# Mutating a minibinder against a mycobacterial DNA-binding protein

The binder covers a stretch of the target's β-strands and the proline-rich loops around them, a largely nonpolar surface dotted with charged side chains. The target is a DNA-binding protein from Mycobacterium sp., possibly a single domain of it. All structures and binding outcomes here are computed, not measured.

Target sequence: MQKALAPEISTWPEENPQLIGSKCASCSAVVFPRQDRCPHCSAGGMSEVKLPRKGTLVAWTTQGFAPGAPYIGPAGKDFVPFGVGLVQLDDVVRVEARLTESDPEKLKWGMDVELTMIPFATDAEGNEIITFAFQPA

Starting binder, 82 residues: GRRYRFRVPAVEPEHLFVESSDAEVGDEVTASALDPNGRPIVLRVTIEDPLERGPYFFQVVRRRPLPDGDTVEVEAEAIAER

Predicted structure:
């Protein structure tokens, strides 16, 4: 009934899901999403690492119109603006993500946020498509 | 806000996260973005305006496909950070 949009990027549907990134054996940089080469030092020794669930909001904006193809979420008269932010997960990594809060009066630099998995679309077979987002904590 | 130019692959992100705090014109750096449905993607982008101590997060405001068919020049506004 529920399917992950991107099953490779998190441990969902495990309980208390975590995003999955890479840690460089050479320079210790942590990045998201996973990648085979370190973007900081170009080394190839990347290992999988589960990321913290909590962080702070360091930048944000609002997507005020439906994205172009191949967007499968609510569109036209059903479109609902959504937030997009840059989240600092503890002292580990920054992650770009959808936010469940889009009201600019409620979003603040440094506010605590926590990973959540949300439905955002329904596929042709009636399955809920689940994606990651951050919600106010 | 101030606009910065990048050359990006012909994937049309609405926002970019560039982790480099200093980059010179012509540098190729890694950025992350979300596809239209929110799937994270990794991009190699070319800097066309210098970055000095940020900014890191950008909203794309203009796109111009380049003749090679594989790249797009984008203009992006820095999203405020603290």
């Amino acid at each position: 009934m529920q399917k992950a949009l991107a099953p490779e990027i998190s441990t969902w549907p495990e309980e208390n899901p975590q995003l999955i990134g890479s840690k460089c054996a050479s320079c210790s940089a942590v990045v998201f999403p996973r990648q085979d080469r370190c973007p900081h030092c170009s080394a190839g020794g990347m290992s999988e690492v589960k990321l913290p669930r909590k962080g702070t909001l360091v930048a944000w904006t609002t997507q005020g119109f439906a994205p172009g193809a191949p967007y499968i979420g609510p569109a036209g008269k059903d479109f609902v603006p959504f937030g997009v932010g840059l989240v600092q997960l503890d002292d580990v990594v920054r992650v770009e993500a959808r936010l469940t809060e889009s009201d600019p009066e409620k979003l603040k630099w440094g506010m605590d946020v926590e990973l959540t998995m949300i439905p955002f679309a329904t596929d042709a077979e009636g399955n809920e498509i689940i994606t990651f987002a951050f919600q106010p904590a | 806000g101030r606009r910065y130019r990048f050359r990006v692959p012909a994937v049309e992100p609405e926002h970019l996260f560039v982790e480099s705090s200093d980059a010179e014109v012509g540098d190729e750096v890694t950025a992350s973005a979300l596809d239209p449905n929110g799937r994270p993607i990794v991009l190699r982008v070319t800097i066309e305006d210098p970055l000095e101590r940020g900014p890191y997060f950008f909203q794309v405001v203009r796109r111009r496909p380049l003749p090679d068919g594989d790249t797009v020049e984008v203009e992006a506004e820095a999203i405020a950070e603290r």

Each candidate adds mutations to the working design, the best so far, and is compared with it. Residues belong to the binder unless marked as the target's.

## p.His15Phe and p.Glu77Arg

Q: Is this candidate predicted to bind less well than the starting design?

A: No, better, so it becomes the working design. On strand 2, Phe15 lies against target Thr61 and Val84 as histidine did, and its nonpolar ring may suit them better. Arg77 brushes target Thr61, where glutamate made no lasting contact. Elsewhere, Ser32 and Ala33 gain hydrogen bonds and Glu12 reaches target Pro70. Neither mutation can be credited alone.

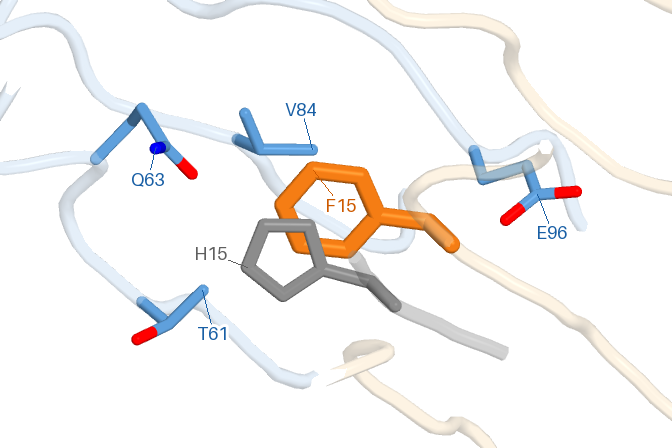
p.His15Phe near target Thr61 and Val84, with the old side chain gray, the new one orange and target residues blue. Only one of the repeated predictions is pictured each time, with dashes for its possible hydrogen bonds; some don't hold up in repeat predictions, and the text doesn't count them.

## p.Asn37Ile and p.Arg82Leu

Q: Is this candidate expected to outperform the working design at binding?

A: No, it underperforms badly. Loop residue Asn37 hydrogen-bonds to the backbone of target Pro70 and Ile72. Isoleucine still sits against target Leu5, Tyr71 and Phe120, but its hydrocarbon side chain cannot make those bonds, a plausible cost. Leu82 also loses arginine's contact with target Trp109.

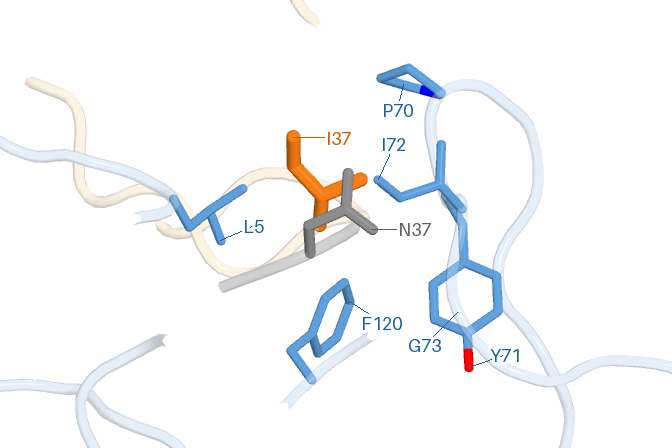
p.Asn37Ile among target Leu5, Pro70, Tyr71, Ile72 and Phe120.

## p.Ile79Met and p.Arg82Phe

Q: Do these mutations reduce the predicted affinity?

A: Yes, they reduce it. In the binder's tail, Ile79 rests on target Trp60 and Thr61, while the more flexible methionine keeps only Thr61. Phe82 trades target Trp109 for Val58 and Leu86. Losing either tryptophan contact could be responsible.

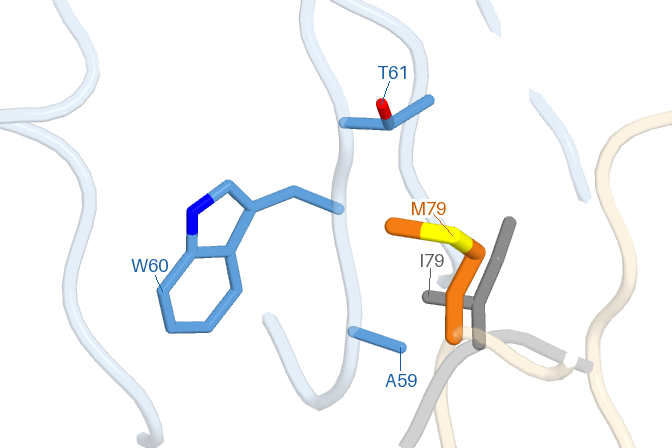
p.Ile79Met beside target Trp60 and Thr61.

## p.Ser20Tyr and p.Phe57Gly

Q: If we make these mutations, do we lose predicted affinity?

A: Yes, it falls steeply. From strand 5, Phe57 covers target Ala59, Gly85, Leu86 and Glu96. Glycine has no side chain to fill that space and only grazes target Leu86. Position 20 makes no stable contact before or after, so the missing ring is the likelier cause.

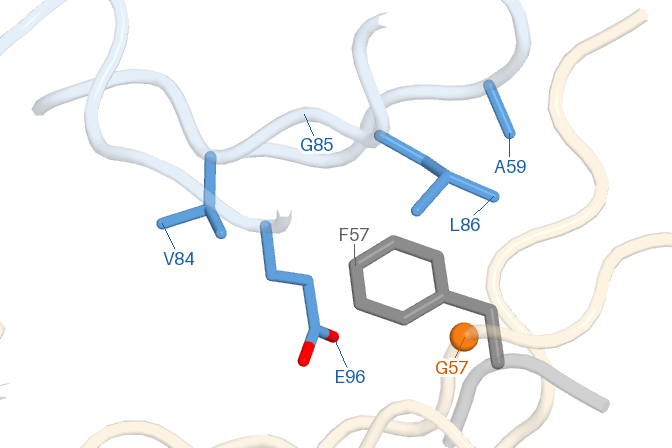
p.Phe57Gly over target Ala59, Gly85, Leu86 and Glu96.

## p.Glu14Gln and p.Thr30Val

Q: Do these mutations improve modelled binding?

A: No, they are roughly neutral, and the working design stands. Gln14 hydrogen-bonds to target Gln63, which glutamate only skimmed. Val30, similar in shape to threonine, keeps the contact with target Pro39. An added hydrogen bond need not pay off, perhaps because it replaces one with water.

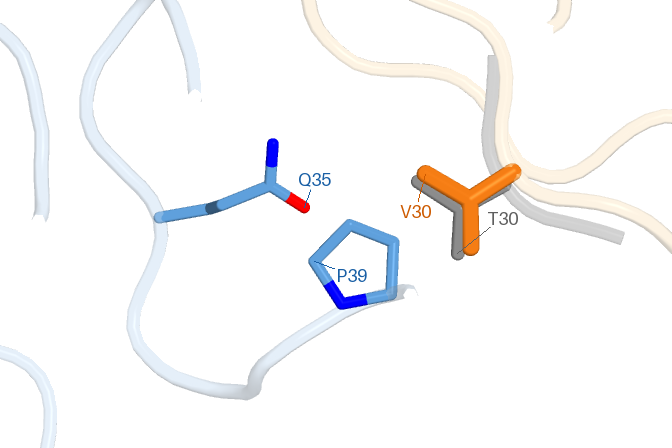
p.Thr30Val next to target Gln35 and Pro39.

## p.Glu12Val and p.Asn37Gln

Q: Would this candidate be expected to bind less well than the working design?

A: Yes, less well. Gln37 preserves the hydrogen bonds to the backbone of target Pro70 and Ile72, but its extra methylene may make the fit less comfortable. Val12 gives up glutamate's contact with target Pro70, which could equally explain the decline.

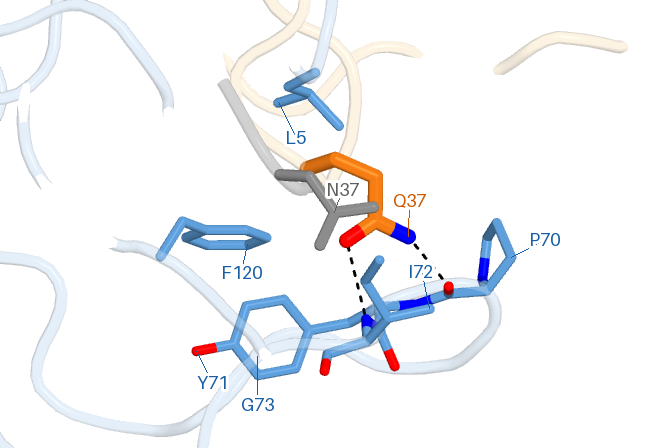
p.Asn37Gln beside target Pro70, Tyr71 and Ile72.

## p.Ser20Pro and p.Phe57Leu

Q: Does this candidate outperform the working design in predicted binding?

A: No, it underperforms. Leu57 still meets target Gly85 and Glu96 but loses Ala59 and Leu86. With the glycine result, this suggests the patch needs a broad side chain. Pro20 stays off the target, though it could alter its own loop.

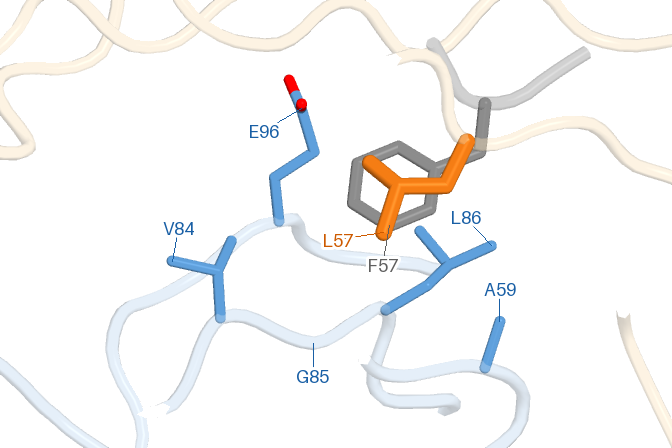
p.Phe57Leu facing target Ala59, Gly85, Leu86 and Glu96.

## p.Ala33Ile and p.Asn37Tyr

Q: Do these mutations reduce the computed affinity?

A: Yes, sharply. Tyr37 keeps the hydrogen bond to target Pro70 but loses the one to Ile72. Ile33 loses alanine's backbone hydrogen bond to target Glu96, and the bonds from Ser32 and Gln59 to the target also vanish. The added bulk may push the binder out of position.

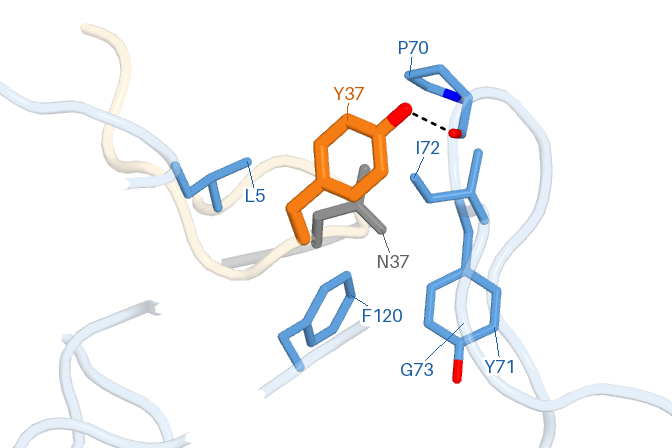
p.Asn37Tyr among target Leu5, Pro70, Tyr71, Ile72 and Phe120.

## p.Arg77Ser and p.Ile79Asn

Q: If we make these mutations, is affinity predicted to drop?

A: Yes, it drops. Short Ser77 no longer reaches target Thr61, and polar Asn79 only skims target Trp60 and Thr61, where isoleucine sat snugly. Phe57 picks up target Trp60 and Val84, apparently without making up the loss.

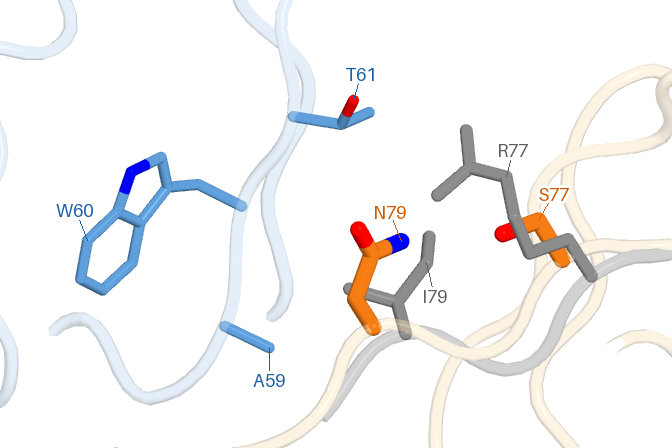
p.Arg77Ser and p.Ile79Asn near target Trp60 and Thr61.

## p.Ala80Glu and p.Glu81Leu

Q: Do these mutations improve predicted binding?

A: Yes, and both enter the working design. Glu81 formed a salt bridge with target Arg94, whereas leucine settles onto target Ala59 and Leu86. Glu80 keeps alanine's light touch on target Val58 and Ala59 and extends it to Trp109. Covering nonpolar surface may be worth more here than the ion pair, though neither mutation is tested alone.

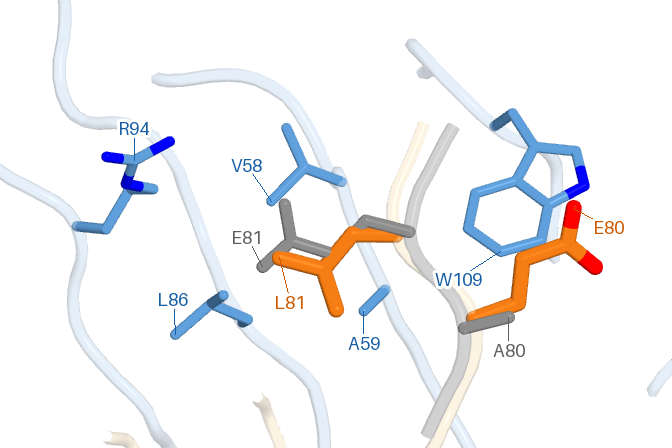
p.Ala80Glu and p.Glu81Leu near target Ala59, Leu86, Arg94 and Trp109.

## p.Val42Ile and p.Leu81Phe

Q: Is this candidate predicted to bind less well than the working design?

A: Yes, less well. On strand 4, Ile42 keeps valine's contacts with target Pro33 and Gln35. Phe81 adds target Val58 to Ala59 and Leu86, and Ile79 regains target Trp60. These contacts do not explain the decline, although either larger side chain might be crowded.

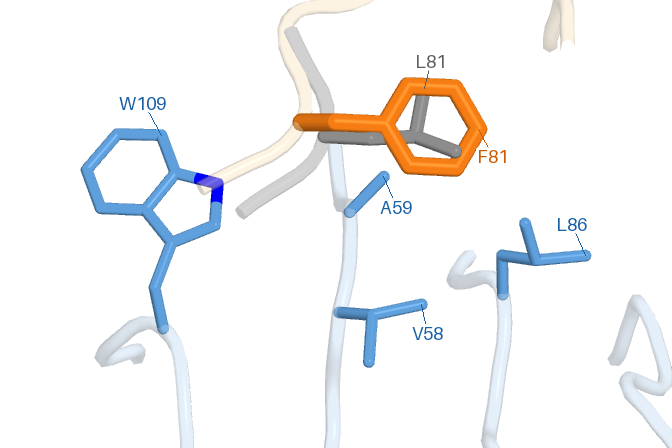
p.Leu81Phe against target Val58, Ala59 and Leu86.

## p.Gly38Leu and p.Asp49Ser

Q: Is this candidate expected to outperform the working design at binding?

A: Yes, and it becomes the working design. On strand 4, Gly38 hardly touched target Phe132, while leucine reaches target Phe82 and Arg98, whose ring and long side chain offer nonpolar surface. Glu14 also settles on target Pro67, while Leu34 loses target Ala97. Position 49 stays off the target, so Leu38 is the likelier contributor.

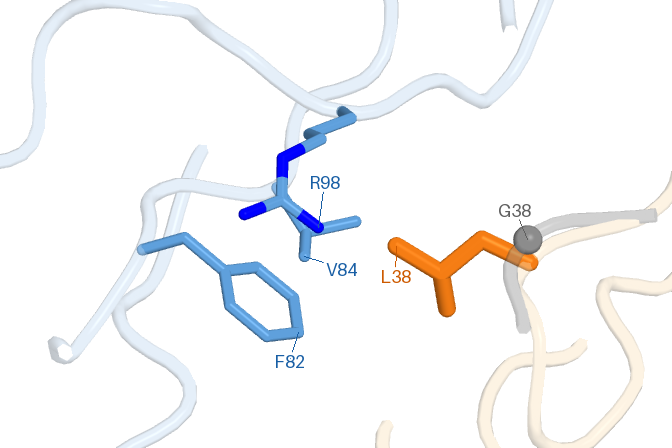
p.Gly38Leu beside target Phe82 and Arg98.

## p.Leu16Met and p.Arg39Pro

Q: Do these mutations reduce the modelled affinity?

A: Yes, greatly. Arg39 hydrogen-bonds to the backbone of target Leu5, rests on target Ala6 and forms a salt bridge with target Glu8. Proline keeps only the Ala6 contact and may distort strand 4. Met16 grazes target Glu96 just as leucine did, which points to position 39.

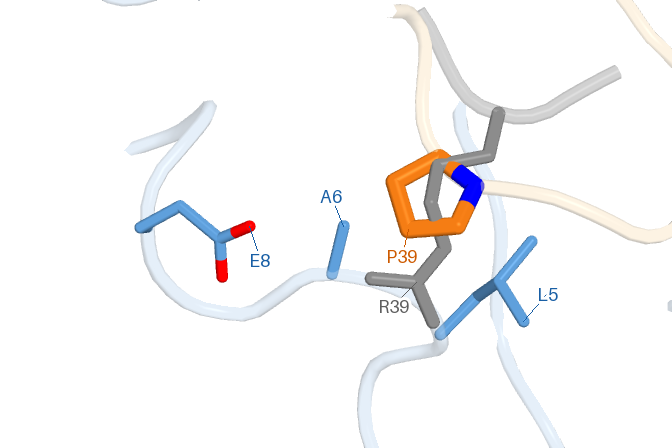
p.Arg39Pro near target Leu5, Ala6 and Glu8.

## p.Phe15Arg and p.Val42Ser

Q: If we make these mutations, do we lose predicted affinity?

A: No, it is about the same, and the working design is unchanged. Arg15 still lies on target Thr61 and Val84, adding a hydrogen bond to target Gln63 and a salt bridge with target Glu96. Ser42 swaps packing against target Pro33 and Gln35 for a hydrogen bond to Gln35. Ser32 and Ala33 lose their hydrogen bonds, so gains and losses may cancel.

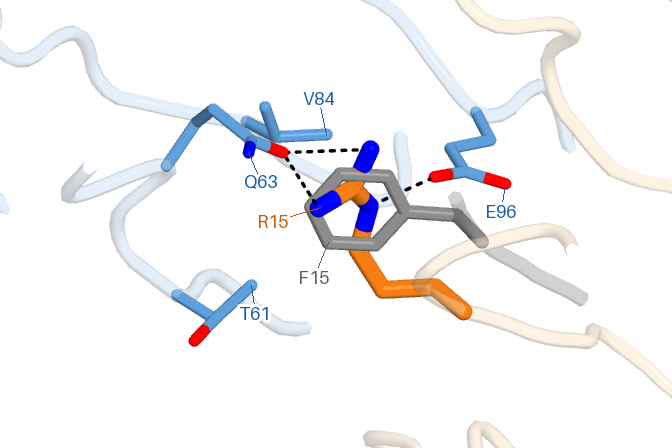
p.Phe15Arg among target Thr61, Gln63, Val84 and Glu96.

## p.Leu81Met and p.Arg82Ile

Q: Do these mutations improve computed binding?

A: No, they are roughly neutral and are not kept. Met81 covers target Ala59 and Leu86 as leucine does. Ile82 retains the contact with target Trp109 and the backbone-to-backbone hydrogen bond with target Val58, and now also leans on that valine. Arginine's charge therefore seems dispensable.

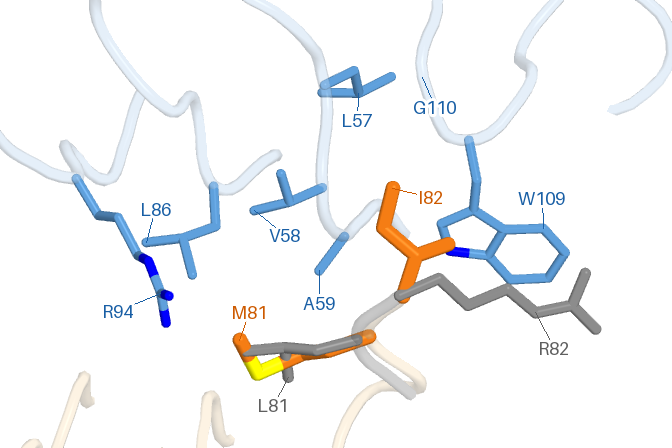
p.Leu81Met and p.Arg82Ile near target Val58, Ala59, Leu86 and Trp109.

## p.Leu34Asp and p.Arg82Val

Q: Would this candidate be expected to bind less well than the working design?

A: Yes, far less well, and it cannot be placed reliably on the target, so its contacts are unknown. Leu34 on strand 3 lay against target Glu96, and aspartate would bring like charges together. Valine resembles the isoleucine tolerated at position 82, making Asp34 the stronger suspect.

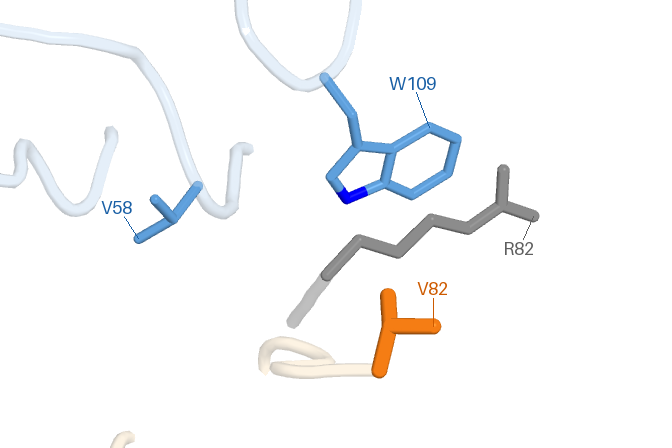
p.Arg82Val, overlaid on the working design's pose, near target Val58 and Trp109.

## The final design

The best design carries p.His15Phe, p.Gly38Leu, p.Asp49Ser, p.Glu77Arg, p.Ala80Glu and p.Glu81Leu. It is predicted to bind far better than the starting design, with a confidently modelled interface.

Final binder: GRRYRFRVPAVEPEFLFVESSDAEVGDEVTASALDPNLRPIVLRVTIESPLERGPYFFQVVRRRPLPDGDTVEVEARAIELR

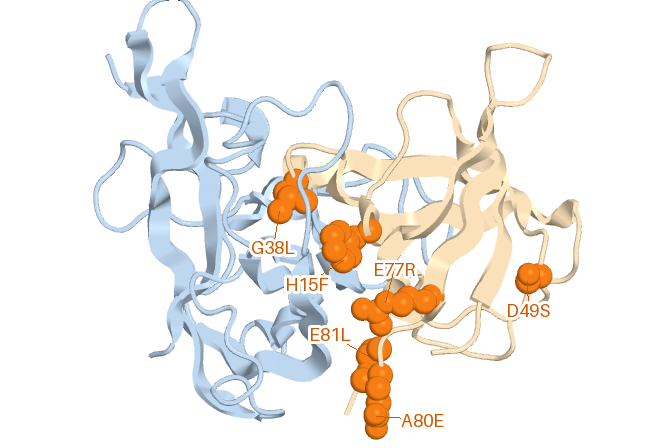
The final complex, with the target pale blue, the binder pale orange and side chains that differ from the start as orange spheres.

## What this target wants from a binder

Because the mutations come in pairs, lessons about single positions are inferences.

The predictions favor nonpolar cover of the target's strands: a broad ring at 57 over target Ala59, Gly85 and Leu86, isoleucine at 79 on target Thr61, leucine or methionine at 81, and leucine at 38 against target Phe82 and Arg98. Position 15 accepts phenylalanine or arginine, and 82 accepts arginine or isoleucine, both of which reach target Trp109.

They also favor well-fitted polar anchors: compact Asn37 against the backbone of target Pro70 and Ile72, and Arg39 beside target Leu5 and Glu8.

They argue against shrinking Phe57, replacing Asn37, adding bulk at 33, or placing proline at 39 or an acid at 34 near target Glu96. Extra contacts alone do not guarantee better predicted binding.